The binder in this lecture, a nanobody, covers a surface of short strands and neighbouring loops on a Rieske (2Fe-2S) iron-sulfur domain protein from Planctomycetota. That surface mixes hydrophobic side chains, charged groups and exposed backbone. All structures and outcomes here are predicted by computation, and none has been checked in the laboratory.

Target sequence: MSSPNSSERTNPESPLGCGDDAVGPNGAPWRTVARVGEIAPATGKGFVVEGRLVAVFFDGSAHYAIDDFCPHQGAELHDGLVFDQSVTCRHHGWRFCLKTGRWIDGRRDGVEAYPVRVVGDEIQVAVPSS

Starting nanobody, numbered sequentially along the chain: EVQLLESGGGEVQPGGSLRLSCAASGFTLSNWPMSWYRQAPGKQREWVSVIMSSGTILYAESVKGRFTISRDNAKNTLYLQMSSLRAEDTAVYYCAKIFLDGRGKQAYYWGQGTLVTVKP

Computed backbone of the complex, before any changes:
């Protein structure tokens, strides 16, 4: 009885806070999009998840998931400049917070952000079905 | 007003090919992510392919290697070239423009659909 669960002390009071729950905090099912290492540091990749365009980013420390286009003209965000937990759209330089999806310069709500987790070597996102 | 009009559906034998077209009006097609979806009888609508404004293309696993999405910007038209068709490809195929609504959420304009029937 030596070892299996000693590293799982993240939130013992929350039964749904364990990393392998069937749904994320937004109530959506987790879907695997990539494996750890497939998204290079300071980059993103685009995916279709539950019929939505989702960009998943890795900043070298954490993964983030947001809508994969800028609201201005629909340019993709996944190939934008990743810096300081933000992504800059290549088309007109609009910046979005990777954690929240908020447009950093403050005029509108921005884009939707989605829960992300890593389970084993799988990167998973929770995206509501349309 | 955004309008999407699909055409090119029909009956085809297994292994056959069809090209679907989606004529777009009311917007510049190449500035927006454009998708094909399909809905088989009694089933939920499922995503088939997307071409993004940058030209990045993604496919559902079930159609990779058999379907090719493309667009003609001069004609403002989206295409789906389907080959090696199978019975499970029978569905109504829909063209969709993906946009962000007034709350920043992804939403869709849908065409009317075009029926593809792959005979048994």

Each candidate edits the baseline, the best design so far, and replaces it only if predicted to be better.

## Candidate 1

Q: What does Met52His, in the binder's CDR2, do?

A: It is expected to enhance affinity and becomes the baseline. Methionine lies against target Leu53 and Glu76; histidine keeps only Glu76, and its polar ring may suit that acidic neighbour better. Binder Pro33 gains contact with target Gly74, while binder Ser53 trades a hydrogen bond to Gly74 for one to Glu76.

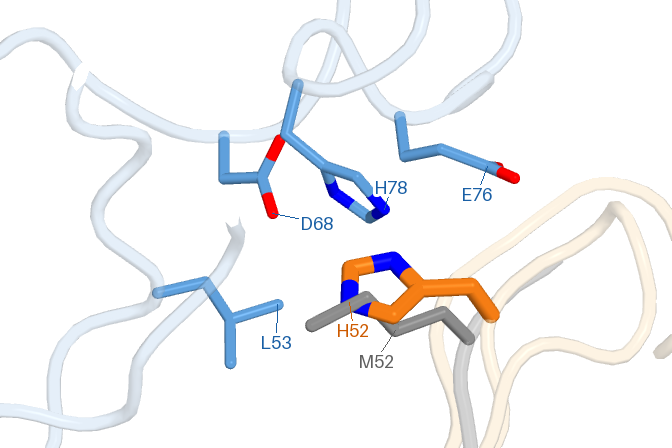
Met52His, with the old side chain gray, the new one orange, and target Leu53, Glu76 and His78 blue. Only one of the repeated predictions is pictured each time, with dashes for its possible hydrogen bonds; some don't hold up in repeat predictions, and the text doesn't count them.

## Candidate 2

Q: How do Leu100Ile and Gly104Lys fare together in CDR3?

A: This candidate is expected to be a stronger binder, and both edits carry forward. Isoleucine keeps leucine's contacts with target Phe69, Pro71 and Val111 and adds Asp67. Lysine reaches target Gly110, where glycine offered little. Either gain could be responsible.

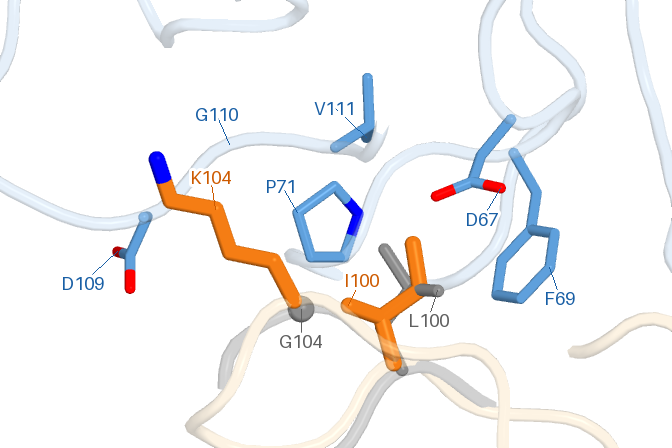
Leu100Ile and Gly104Lys beside target Asp67, Phe69, Pro71 and Gly110.

## Candidate 3

Q: What follows from Gln106Arg in CDR3?

A: It is expected to reduce affinity greatly. Glutamine nestles among target Arg52, Leu53, Asp67 and Phe69, hydrogen bonding to Asp67 and the Leu53 backbone. With arginine, no reliable complex emerges. Its length and charge probably fit poorly beside Arg52.

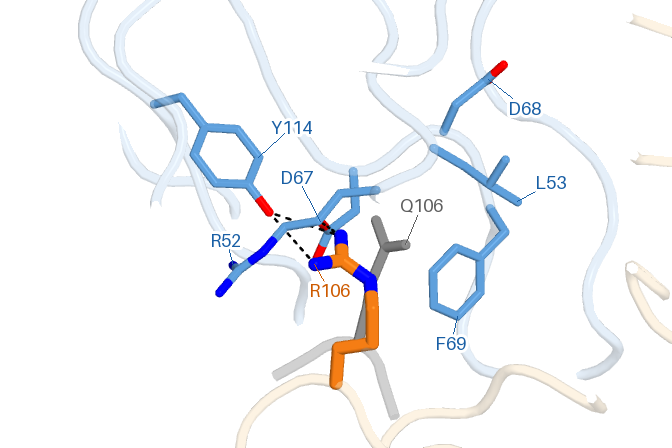
Gln106Arg among target Arg52, Leu53, Asp67 and Phe69.

## Candidate 4

Q: What if CDR3 takes Lys104Asn and Lys105Asn?

A: A weaker binder is expected. Binder Lys104's contact with target Gly110 and binder Lys105's salt bridge to target Glu112 give way to glancing contacts. The shorter, neutral asparagines seem to lack the reach or charge for this acidic loop.

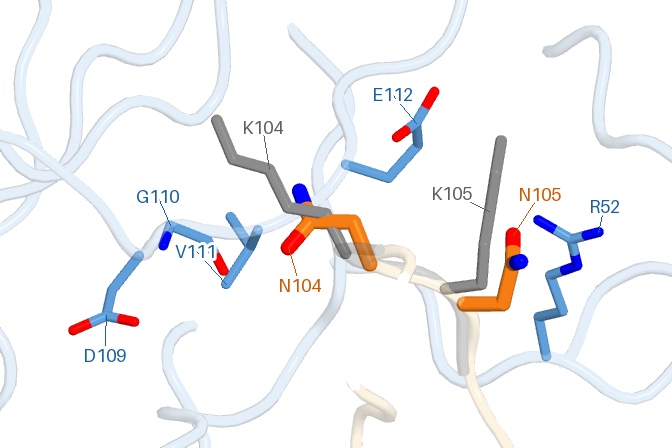
Lys104Asn and Lys105Asn near target Arg52, Gly110 and Glu112.

## Candidate 5

Q: And Leu58Val in CDR2 with Ile98Asn in CDR3?

A: Predicted affinity stays about level, so the baseline stands. Valine loses leucine's contact with target Phe47, while asparagine rests on target Leu53 and Phe69 as isoleucine does. Both positions appear to have some latitude.

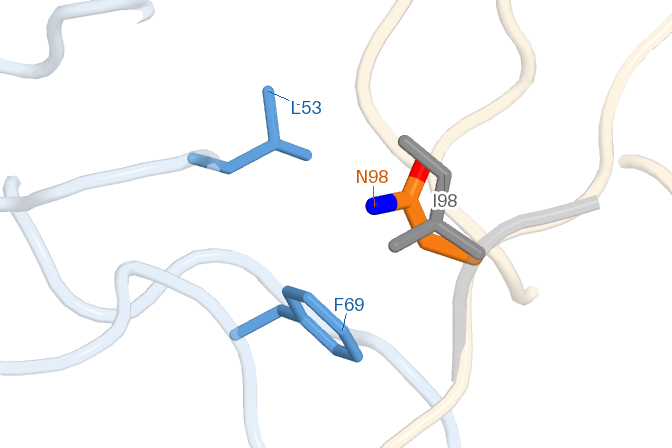
Ile98Asn beside target Leu53 and Phe69.

## Candidate 6

Q: What comes of Val50Leu and Ser54Pro, both in CDR2?

A: The pair is expected to reduce affinity sharply, and the binder cannot be placed with confidence. In the baseline, valine touches target Leu53, and serine hydrogen bonds to target Glu76 through backbone and side chain. Proline has neither an amide hydrogen nor a hydroxyl, a plausible cause, although leucine might also crowd Leu53.

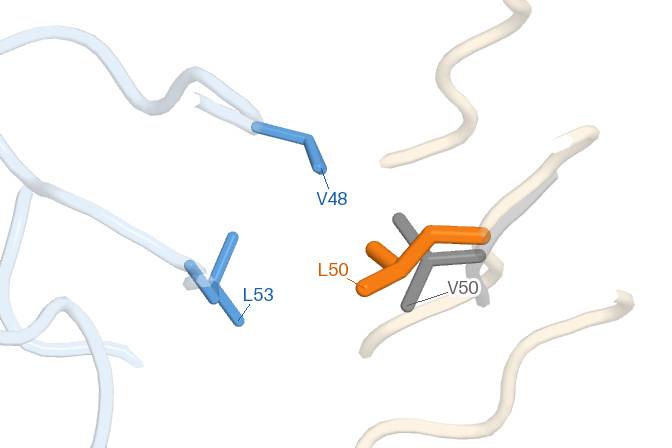
Val50Leu near target Val48 and Leu53.

## Candidate 7

Q: How does His52Lys in CDR2 combine with Gln106Arg in CDR3?

A: The result is expected to be a far weaker binder. No dependable structure shows what replaces histidine's contact with target Glu76 or glutamine's hydrogen bonds. Gln106Arg alone is already very costly, so we learn little about the lysine.

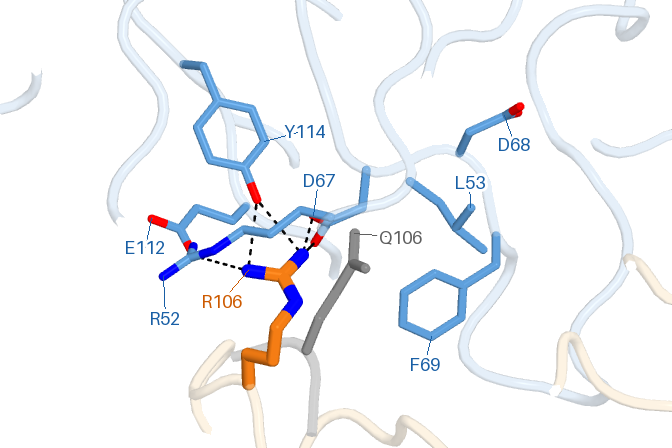
Gln106Arg with target Arg52, Asp67, Phe69 and Glu112.

## Candidate 8

Q: What about Thr56Arg in CDR2 and Lys104Val in CDR3?

A: Little change in affinity is expected, and neither is kept. Arginine leans on target His78, which threonine only grazes. Valine keeps lysine's contact with target Gly110 and adds Val111. Extra contacts evidently need not improve a design.

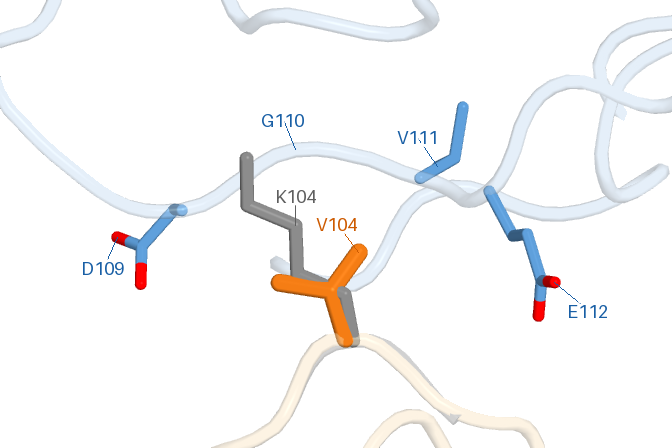
Lys104Val beside target Gly110 and Val111.

## Candidate 9

Q: Where does Ile100Thr, in CDR3, lead?

A: It is expected to reduce affinity. Isoleucine spans target Asp67, Phe69, Pro71 and Val111, whereas threonine retains only Pro71. It is probably too short to cover this largely hydrophobic patch.

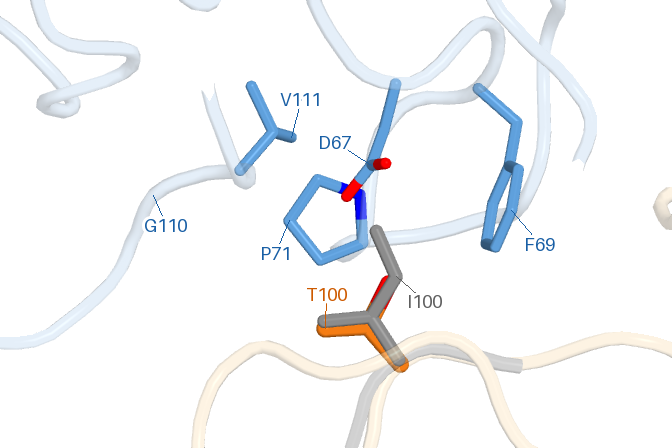
Ile100Thr facing target Asp67, Phe69, Pro71 and Val111.

## Candidate 10

Q: What happens with Leu58Phe in CDR2 and Ile100Arg in CDR3?

A: We expect a much weaker binder, with no trustworthy arrangement on the target. Bulkier residues replace the leucine on target Phe47 and the isoleucine on the target's Phe69 patch. Crowding or buried charge could be responsible, but the edits cannot be separated.

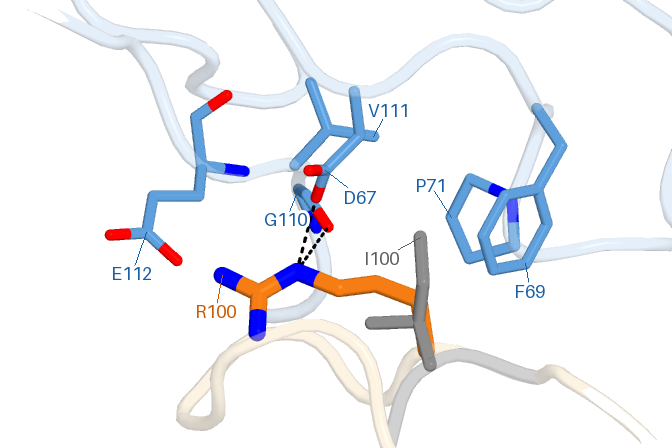
Ile100Arg near target Asp67, Phe69 and Pro71.

## Candidate 11

Q: What do Asn31Arg in CDR1 and Leu58Lys in CDR2 change?

A: Affinity is expected to hold steady, and the baseline remains. Arginine hydrogen bonds to target Gln73, which asparagine merely brushes. Lysine exchanges leucine's contact with target Phe47 for a hydrogen bond to the Gly46 backbone. Such bonds may gain little over bonds to water.

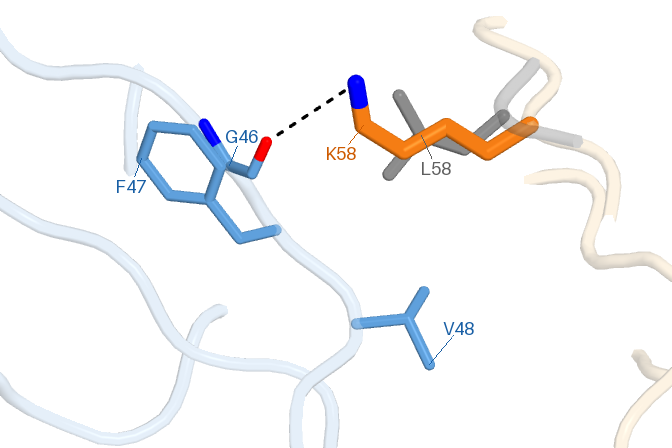
Leu58Lys alongside target Gly46, Phe47 and Val48.

## Candidate 12

Q: How about Pro33Leu in CDR1 with Lys105Tyr in CDR3?

A: Together they are expected to reduce affinity severely, leaving the complex uncertain. Proline sits on target Leu53, Phe69 and Gly74, and lysine pairs with target Glu112. Losing the compact ring, the charge, or both may explain it.

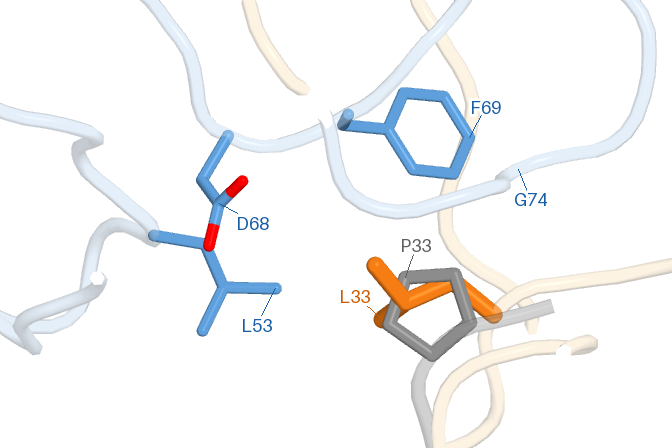
Pro33Leu beside target Leu53, Phe69 and Gly74.

## Candidate 13

Q: What is the effect of Thr56Asn in CDR2?

A: Expected affinity is essentially unchanged, so the edit is set aside. Asparagine hydrogen bonds to target Glu76 and His78, which threonine hardly reaches. The contacts alone do not explain why this brings no gain.

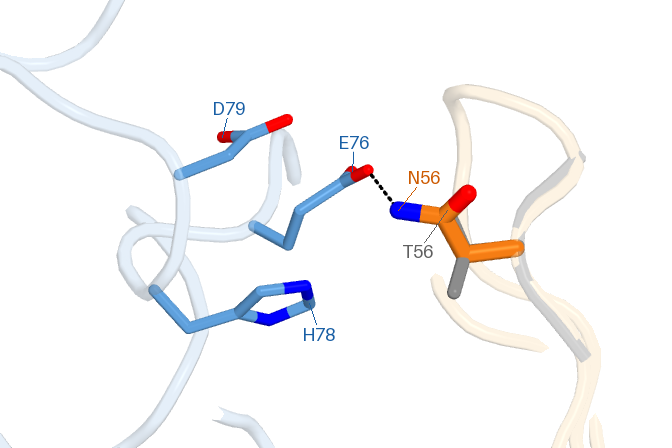
Thr56Asn near target Glu76, His78 and Asp79.

## Candidate 14

Q: How does Ile100Lys in CDR3 compare?

A: This candidate is expected to be a weaker binder. Lysine keeps target Phe69 and Pro71 and forms a salt bridge with Asp67, but loses Val111. Binder Lys104 also leaves target Gly110, and binder Lys105 loses its bridge to target Glu112. The new charge pair seems to cost more nearby than it earns.

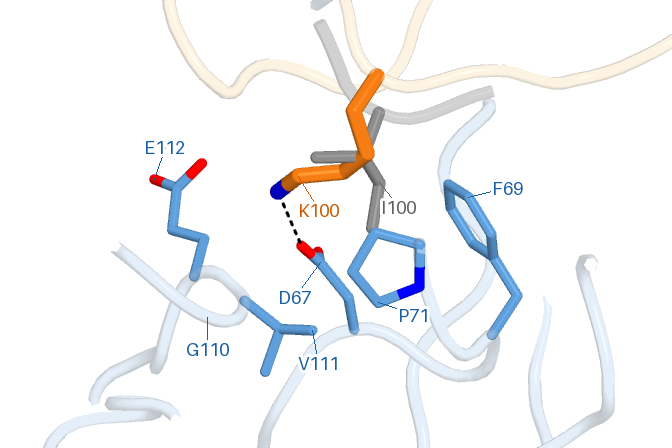
Ile100Lys with target Asp67, Phe69, Pro71 and Glu112.

## Candidate 15

Q: What results from Phe99Tyr and Ile100Gln, neighbours in CDR3?

A: They are expected to enhance affinity, and both enter the baseline. Glutamine gives up isoleucine's packing against target Asp67 and Val111, keeps Phe69 and Pro71, and hydrogen bonds to the Gly110 backbone. Binder Val50 loses contact with target Leu53. Either ring at position 99 only skims Phe69, so glutamine's bond is a plausible explanation, though neither edit is tested alone.

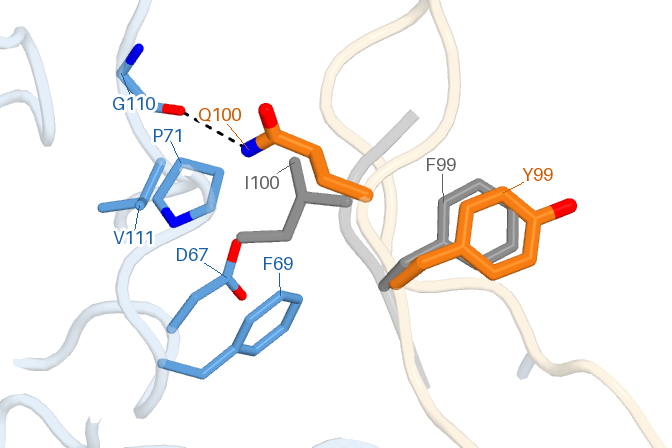
Phe99Tyr and Ile100Gln beside target Phe69, Pro71 and Gly110.

## Candidate 16

Q: What if Thr56Arg in CDR2 accompanies Lys105Phe in CDR3?

A: A far weaker binder is expected, with no credible placement on the target. Threonine makes little contact, and arginine there is tolerated in candidate 8. Suspicion therefore falls on phenylalanine, which cannot reproduce lysine's salt bridge to target Glu112.

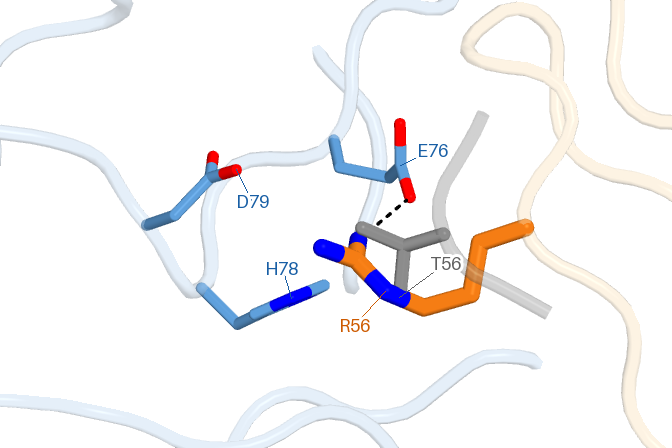
Thr56Arg near target Glu76, His78 and Asp79.

## Candidate 17

Q: How do Ile98Phe and Lys104Tyr play out in CDR3?

A: They are expected to reduce affinity greatly. Phenylalanine keeps isoleucine's contact with target Phe69 but loses Leu53. Tyrosine lies along target Arg108 to Gly110, which lysine now only grazes, and hydrogen bonds to the Arg108 backbone. The ring at 98 may be too bulky, although tyrosine could share the blame.

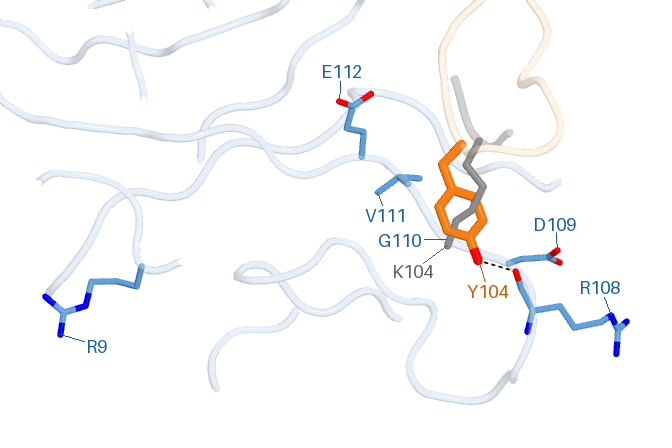
Lys104Tyr alongside target Arg108, Asp109 and Gly110.

## Candidate 18

Q: What do His52Thr and Leu58Val do in CDR2?

A: The pair is expected to reduce affinity. Histidine now touches target Glu76 and His78; threonine hydrogen bonds to Glu76 but loses His78. Position 58 shifts from target Phe47 to Val48. Despite small gains elsewhere, binder Gln100 loses its bond to target Gly110, and binder Gln106 its packing against target Leu53. Since Leu58Val is tolerated in candidate 5, threonine is the likelier cause.

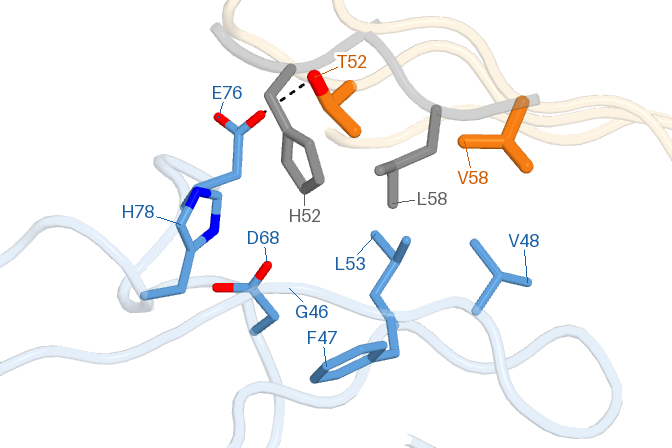
His52Thr and Leu58Val with target Phe47, Val48, Glu76 and His78.

## What this target wants

Candidate 15 is the best design overall. It differs from the start by Met52His, Phe99Tyr, Leu100Gln and Gly104Lys, and is expected to be a far stronger binder, with a confidently modelled interface.

Final sequence: EVQLLESGGGEVQPGGSLRLSCAASGFTLSNWPMSWYRQAPGKQREWVSVIHSSGTILYAESVKGRFTISRDNAKNTLYLQMSSLRAEDTAVYYCAKIYQDGRKKQAYYWGQGTLVTVKP

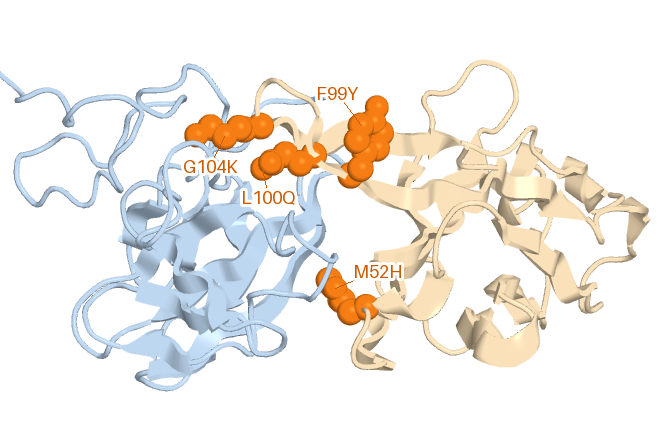
The final complex, with the target pale blue, the binder pale orange and the changed side chains as orange spheres.

The predictions favor covering target Leu53 and Phe69 with binder Pro33, a modestly sized residue at 98, and Gln106, whose amide also bonds to target Asp67. At binder position 100 they favor an uncharged side chain long enough to reach target Phe69 and Pro71, with glutamine in the best design. Around this centre, they favor polar partners for the target's acids: binder His52 and Ser54 for Glu76, and binder Lys105 for Glu112, although the evidence for 54 and 105 comes from paired edits.

The predictions disfavor arginine at binder position 106 and short or positively charged residues at 100. Less certainly, they disfavor proline at 54, losing the charge at 105, and added bulk at 33, 50 or 98. New contacts from binder positions 31, 56 and 58 bring no evident predicted benefit.